Substitutions in a minibinder against a YceI-like protein

The target was a lipid/polyisoprenoid-binding YceI-like domain-containing protein from a Gemmatimonadota bacterium.

Target sequence: MSQLTVLRTPLLAALAGLLLPGVATRSGNAPEPSRLVFRTEFAGVDKAGDCLWSGRVDGDGGAVVTLALRQVEDPAQAANPVWHVRAHWSLTAPRPGRSFSADLEGMVDWKAGVGRLSGVITSGWMRGGWVQQDARLVSGDVRGTLQITPALASR

Starting binder sequence: MDEDVRFLILKLGDGFYILKYYPNGTFATGYTDDPAKVERIKAKFPNVEVREVTEEEYVEIVKESFERATA

Predicted complex (target, then binder):
Amino acid sequence: MSQLTVLRTPLLAALAGLLLPGVATRSGNAPEPSRLVFRTEFAGVDKAGDCLWSGRVDGDGGAVVTLALRQVEDPAQAANPVWHVRAHWSLTAPRPGRSFSADLEGMVDWKAGVGRLSGVITSGWMRGGWVQQDARLVSGDVRGTLQITPALASR
Amino acid sequence: MDEDVRFLILKLGDGFYILKYYPNGTFATGYTDDPAKVERIKAKFPNVEVREVTEEEYVEIVKESFERATA
Repeated sequence: MSQLTVLRTPLLAALAGLLLPGVATRSGNAPEPSRLVFRTEFAGVDKAGDCLWSGRVDGDGGAVVTLALRQVEDPAQAANPVWHVRAHWSLTAPRPGRSFSADLEGMVDWKAGVGRLSGVITSGWMRGGWVQQDARLVSGDVRGTLQITPALASR
Repeated sequence: MDEDVRFLILKLGDGFYILKYYPNGTFATGYTDDPAKVERIKAKFPNVEVREVTEEEYVEIVKESFERATA
């Protein structure tokens, strides 16, 4: 009486149901690239010496953006106005599932008033996704866009 | 070149916040809690000011530095 046939028939129907969530939601739930437009103002410096900006995302007045940024070069050795920077981006959204943090690195040219940073979302919404920040620097404030590319879902 | 830059080193609490200003109005910034690094900067560069500041003064100086750099 080692008929596994009896057990497999009902379980196969249940395992065929394994595809129900994937089939029903695959196109509607696929992560898609996102673009955020942000405006931040200088908000001070922290105890580690990071420079801080705080502000908002256009079209989402409830979300709060914080950007903490440091120059990685030793000032005694830095030769020009272009900073190599590390930054921490944080977005706190009214909806808990839309909040996220990212670690960024890149270049800021204060004289030209532009910056380009990129990195990875380390926590929250879209964790593991790639981000690129393109910034304009205006009278000490930082404005621009954050382009978010989802991680490969099938990995 | 060393003569063309100005350091403003802000002593606040247990640490030193380093601002290095270039002739073109931009700057570099850093932090150290090591007084020996401050002395090395003073030994190498002729234009170094060390200033004890409050937190409010420090924040305002940094804000002004960014405003100047992007003007």

All structures and binding effects described here were computed, not measured.

The first mutant changed Val62 to Trp in the binder's second helix, where valine rested against target Phe42 and Val45. With this substitution, predicted binding weakened sharply. No reliable bound arrangement emerged, probably because the indole was too large for the space valine had filled. The starting design remained the reference.

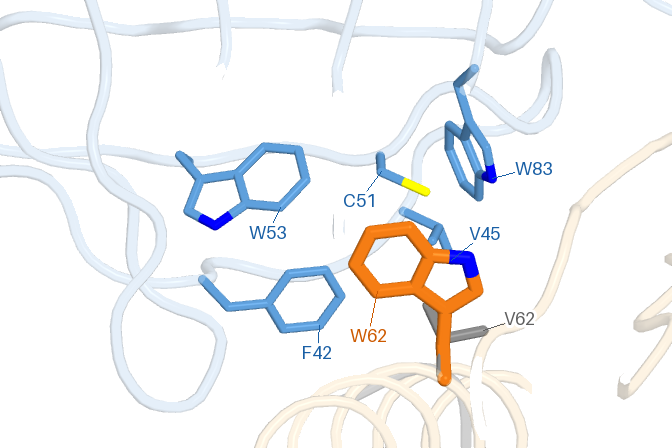
Val62 to Trp, overlaid on the earlier pose, with the old side chain gray, the new one orange, and target Phe42, Val45, Cys51, Trp53 and Trp83 blue. Throughout, dashed lines are the polar contacts of just the one model drawn; the text follows the consensus of the predictions, so the two can differ.

Thr29, in the binder's third strand, touched target Trp83 and made a backbone hydrogen bond to Gln71. Thr29 to Leu was evaluated for its effect on binding, and the prediction was neutral. Leucine kept the Trp83 contact but lost the bond, and its extra nonpolar surface apparently found no new partner. Threonine stayed.

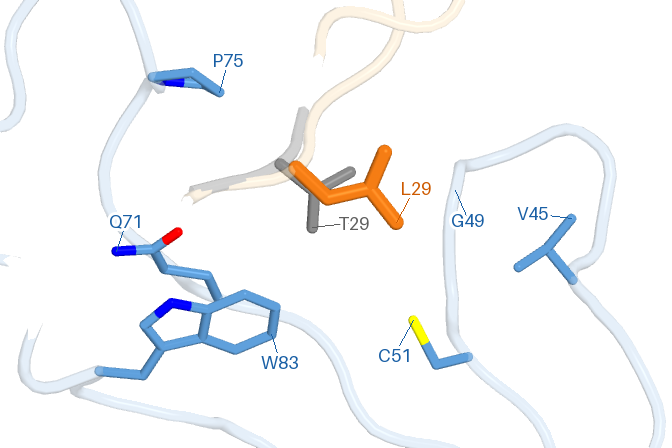
Thr29 to Leu, among target Val45, Gly49, Cys51, Gln71, Pro75 and Trp83.

On the same strand, Phe27 lay against target Trp83 and bonded to it through the backbone. Changing Phe27 to Leu seemed to hurt predicted binding badly, and the mutant was dropped. It could not be placed with confidence, suggesting that the tryptophan needed the broad face of an aromatic neighbor.

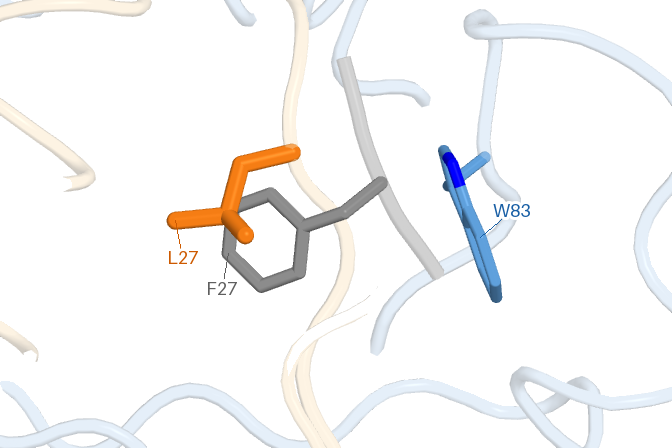
Phe27 to Leu, beside target Trp83.

The adjacent binder residue, Ala28, touched only target Pro75. As a result of changing Ala28 to Asp, predicted affinity rose. Aspartate kept that contact while packing against target Gln71 and hydrogen bonding to it, plausibly supplying a polar partner that a methyl group could not. This mutant became the reference.

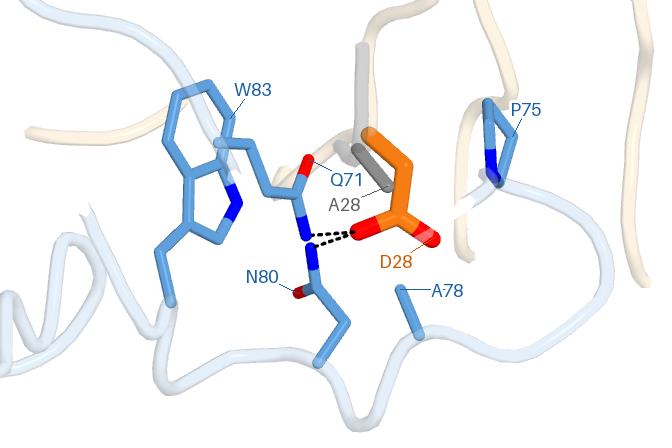
Ala28 to Asp, with target Gln71, Pro75, Ala78, Asn80 and Trp83.

Lys37, in the binder's first helix, formed a salt bridge with target Asp74. With Lys37 to Val, modelled binding fell far below that of the reference, and no dependable complex was found. A short, uncharged side chain could not sustain the ion pair, which likely explained the loss. Lysine was retained.

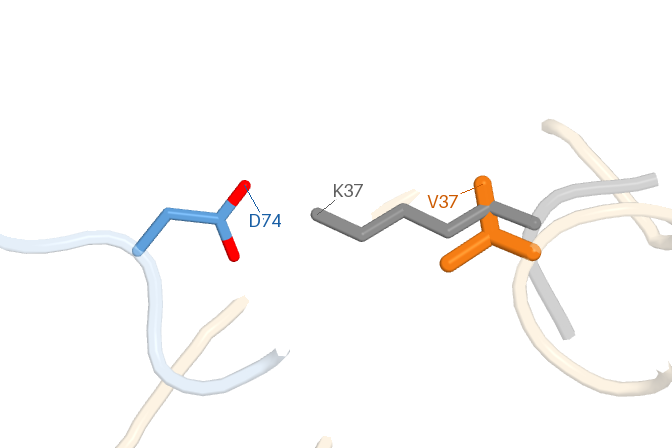
Lys37 to Val, with target Asp74.

Asp33 lay in a binder loop and had no lasting contact with the target. When Asp33 to Gln was assessed, the computed verdict was neutral. Glutamine found no steady partner either, so the charge here probably mattered little. The reference was unchanged.

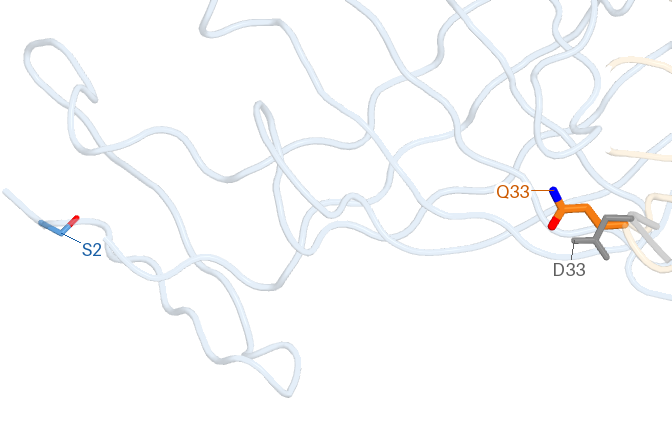
Asp33 to Gln, with target Ser2.

The next mutant changed Asp28 to Thr, replacing the third-strand residue that bonded to target Gln71 and touched Pro75. The change appeared to do great harm to predicted binding, and left the binder without a convincing placement. Although threonine generally suits strands, its shorter reach and branched shape may have fitted poorly beside Gln71. Aspartate stayed.

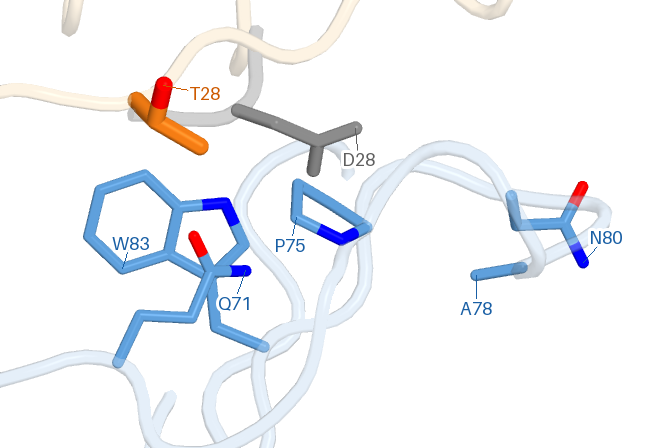
Asp28 to Thr, with target Gln71, Pro75, Ala78, Asn80 and Trp83.

Thr29 to Phe returned to the binder strand position that met target Trp83 and Gln71. As a result of this substitution, the design gained predicted affinity. Phenylalanine preserved the Trp83 contact and the backbone bond to Gln71, and also reached target Val45, Gly49 and Cys51. Its ring seemed to fill a largely nonpolar patch that neither threonine nor leucine had spanned, and it was carried forward.

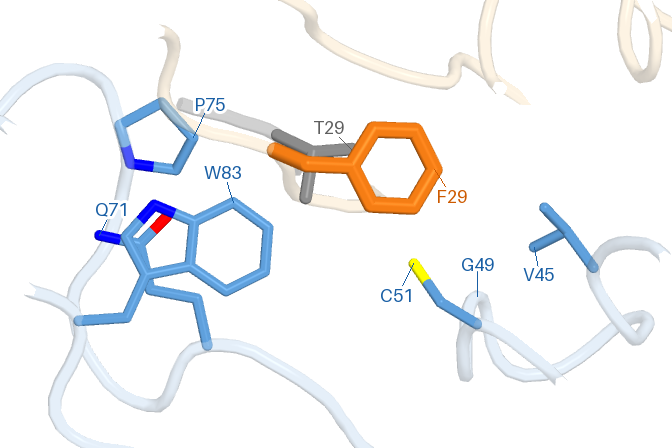
Thr29 to Phe, among target Val45, Gly49, Cys51, Gln71, Pro75 and Trp83.

Asn24, in a binder loop, only grazed target Pro81 and Lys111. With Asn24 to Asp, predicted binding held steady. The aspartate bonded to Lys111 through its own backbone but formed no salt bridge, so the added charge apparently went unused. The substitution was not kept.

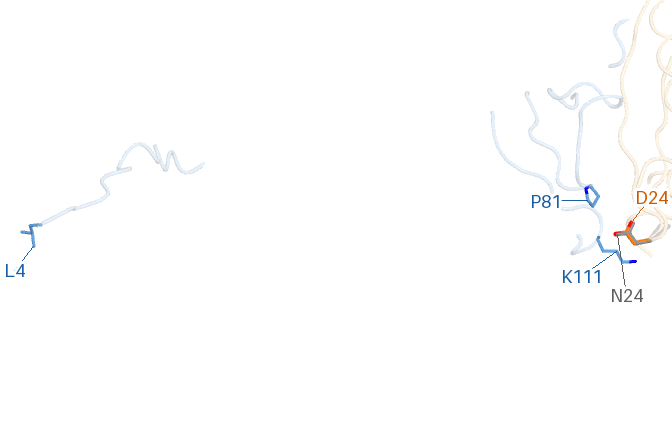
Asn24 to Asp, with target Leu4, Pro81 and Lys111.

Val62 to Asn replaced the binder's helical valine against target Phe42 and Val45. Its effect on binding was computed, and the call was strongly unfavorable. Asparagine still touched both residues, although binder Ile41 lost its contact with target Ala76. Burying an amide against nonpolar groups was probably costly. Together with the tryptophan result, this suggested a site selective for both size and hydrophobicity, and valine remained.

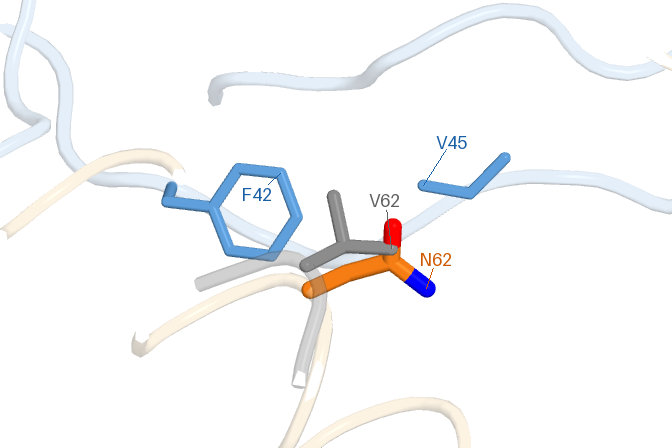
Val62 to Asn, against target Phe42 and Val45.

Tyr22, in the binder's second strand, hydrogen bonded to the backbone of target Ala78 and leaned on Ala79 and Asn80. Changing Tyr22 to Phe seemed to hurt modelled binding severely. Of those partners only Ala79 remained. Elsewhere, binder Tyr17 and Val59 picked up target Val45 and Phe42, respectively, while binder Phe29 left target Gly49. The hydroxyl's bond was most likely the important loss, and tyrosine was kept.

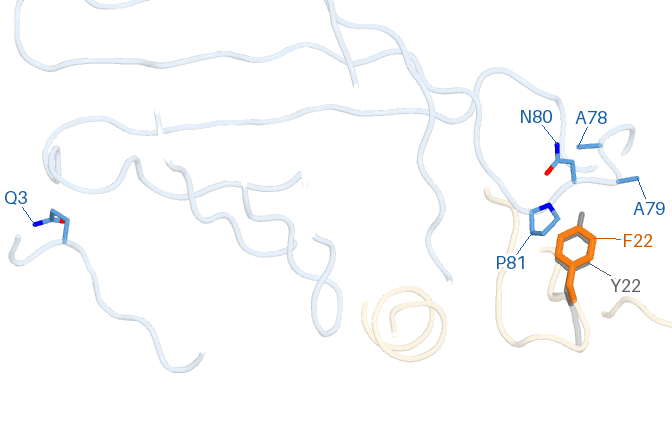
Tyr22 to Phe, with target Ala78, Ala79, Asn80 and Pro81.

Tyr31, in the binder's third strand, made only glancing contact with the target loop of Lys47, Ala48 and Gly49. As a result of Tyr31 to Arg, expected affinity increased. Arginine settled against Ala48 and Gly49 and bonded to the Lys47 backbone. Binder Tyr17 also gained packing against Lys47, and binder Tyr58 a bond to the backbone of target Asp46. Closer engagement of the loop was the likely benefit, and this mutant became the reference.

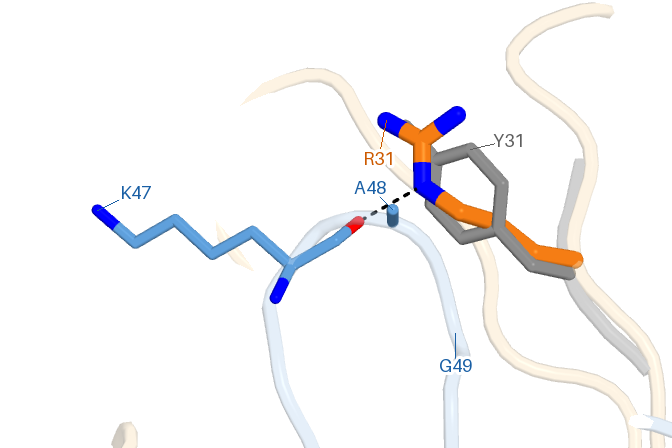
Tyr31 to Arg, beside target Lys47, Ala48 and Gly49.

Ile18, in the binder's second strand, rested on target Pro75. With Ile18 to Val, computed binding was about the same. Valine still reached the proline, suggesting that isoleucine's extra carbon was dispensable. The reference kept isoleucine.

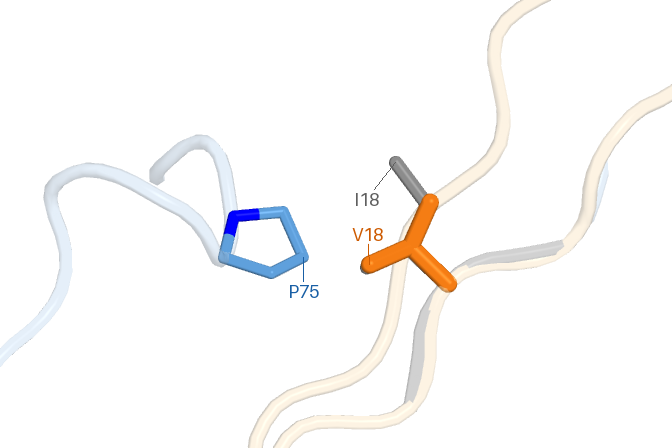
Ile18 to Val, beside target Pro75.

Phe66, in the binder's second helix, sat among target Phe42, Cys51, Trp53, Trp83 and Trp110. Phe66 to Leu was evaluated, and its predicted effect on binding was neutral. Leucine gave up Cys51 and Trp83 but held the others, while binder Ala69 met target Trp110 and binder Tyr22 met target Ala79. A sizable aliphatic group thus seemed sufficient in this aromatic cluster, although it was not adopted.

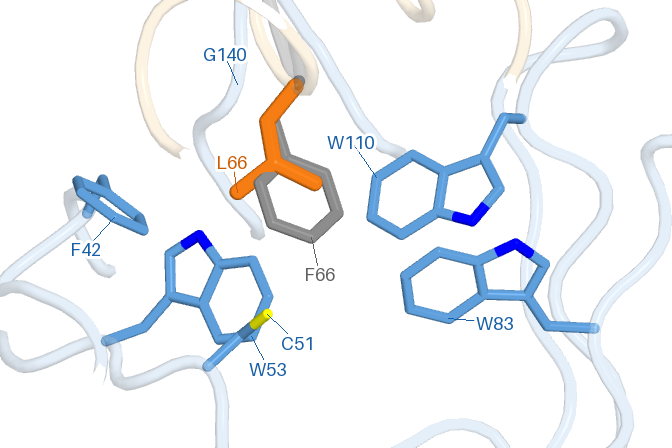
Phe66 to Leu, among target Phe42, Cys51, Trp53, Trp83 and Trp110.

Earlier in that helix, Tyr58 touched target Val45 and bonded to the backbone of Asp46. The Tyr58 to Leu change appeared to help predicted binding, and it entered the reference. Leucine itself scarcely reached Val45, but binder Tyr17 took over both of the old interactions, giving up its bond and packing with target Lys47. Binder Tyr22 gained target Ala79, and binder Phe29 lost target Gly49. The smaller residue may have let Tyr17 settle better, though these exchanges did not clearly explain the gain.

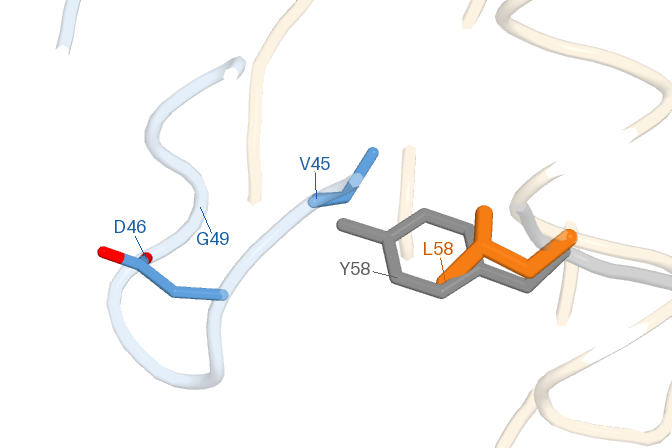
Tyr58 to Leu, with target Val45, Asp46 and Gly49.

Arg31 to Ile replaced the binder strand residue that bonded to the target's Lys47 backbone and lay against Ala48 and Gly49. With this substitution, predicted binding hardly moved. Isoleucine kept the packing without the bond. Binder Thr26 and Phe27 gained hydrogen bonds to target Asn80, while binder Tyr17 and Lys20 lost theirs to target Asp46 and Ala78, respectively, and binder Tyr22 left target Ala79. Fit against the loop perhaps mattered more than charge. Arginine stayed.

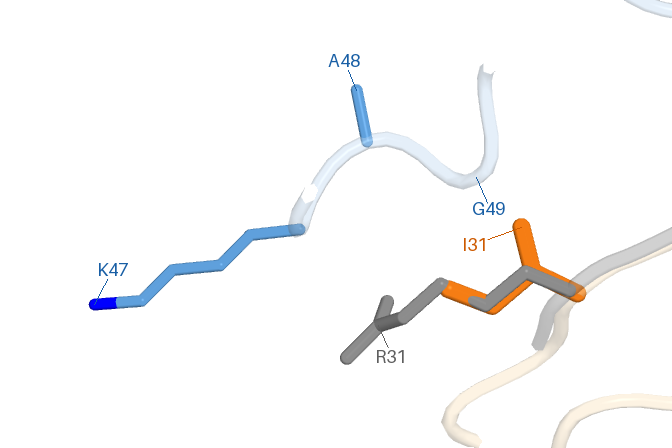
Arg31 to Ile, beside target Lys47, Ala48 and Gly49.

Lys44, in the binder's first helix, just brushed target Ala76. Lys44 to Met was assessed for its effect on binding, and the computed call was neutral. Methionine made no persistent target contact, as might be expected at the margin of an interface, and it was not taken forward.

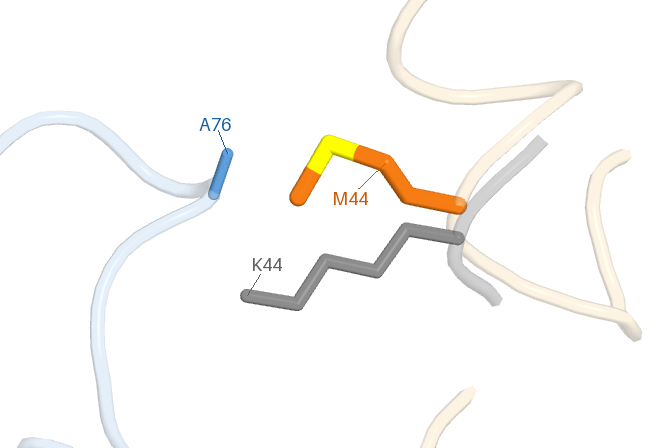
Lys44 to Met, with target Ala76.

Arg31 to Trp placed an indole at the binder position facing target Lys47, Ala48 and Gly49. The change seemed to do little to predicted binding. Tryptophan reproduced arginine's bond to the Lys47 backbone and its packing, and binder Tyr17 gained contact with Gly49. Arginine, isoleucine and tryptophan all lay against Ala48 and Gly49, which tyrosine had only grazed, pointing to that contact as the useful feature. The reference kept arginine.

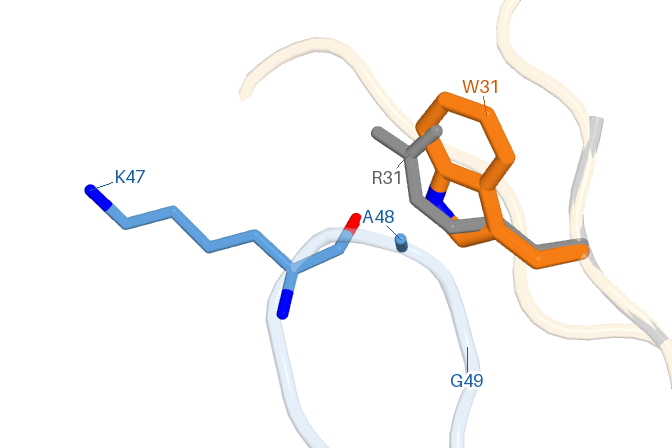
Arg31 to Trp, beside target Lys47, Ala48 and Gly49.

Ile41, in the binder's first helix, sat against target Ala76. As a result of Ile41 to Leu, predicted affinity was neither gained nor lost. Leucine touched Ala76 only lightly, and binder Tyr22 parted from target Ala79, suggesting that these small contacts contributed little. Isoleucine was retained.

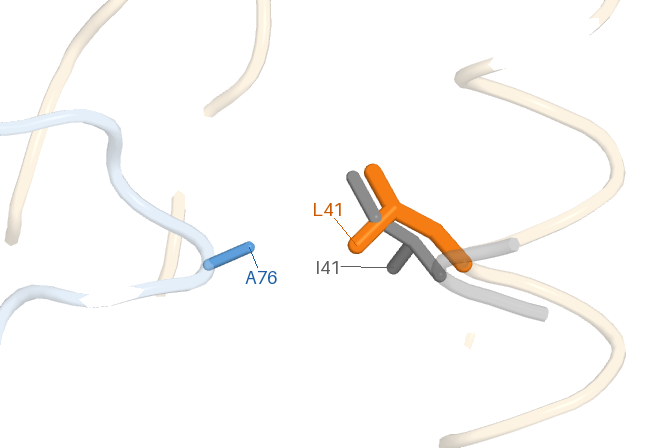
Ile41 to Leu, with target Ala76.

The best design overall combined Ala28 to Asp, Thr29 to Phe, Tyr31 to Arg and Tyr58 to Leu. It was predicted to bind far better than the starting design, with a confidently modelled interface.

Final binder sequence: MDEDVRFLILKLGDGFYILKYYPNGTFDFGRTDDPAKVERIKAKFPNVEVREVTEEELVEIVKESFERATA

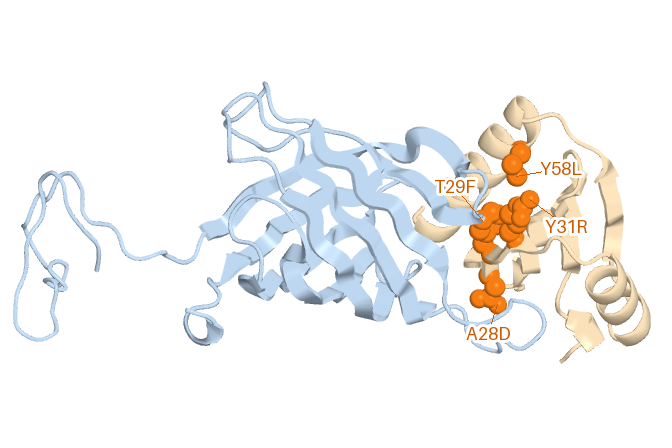
The final complex, with the target pale blue, the binder pale orange, and the substituted Asp28, Phe29, Arg31 and Leu58 side chains as orange spheres.

The predictions favored a binder that covered the target's nonpolar surface with a strand and a helix. On the strand, they preferred aromatic rings at binder positions 27 and 29, both against target Trp83 and the latter extending to Val45 and Cys51, supported by backbone bonds to Trp83 and Gln71. On the helix, they preferred a compact hydrophobic residue at 62 against target Phe42 and Val45, accepted phenylalanine or leucine at 66, and placed leucine above tyrosine at 58.

Around this core, the predictions favored specific polar partners: binder Asp28 for target Gln71, binder Lys37 for target Asp74, and the hydroxyl of binder Tyr22 for the target's Ala78 backbone. Binder position 31 accepted varied side chains that lay closely against target Ala48 and Gly49, while the substitutions tried at 18, 24, 33, 41 and 44 made little difference. The binder changes to avoid, by these predictions, were great bulk or polarity at 62, loss of the ring at 27, threonine at 28, and removal of the charge at 37 or the hydroxyl at 22.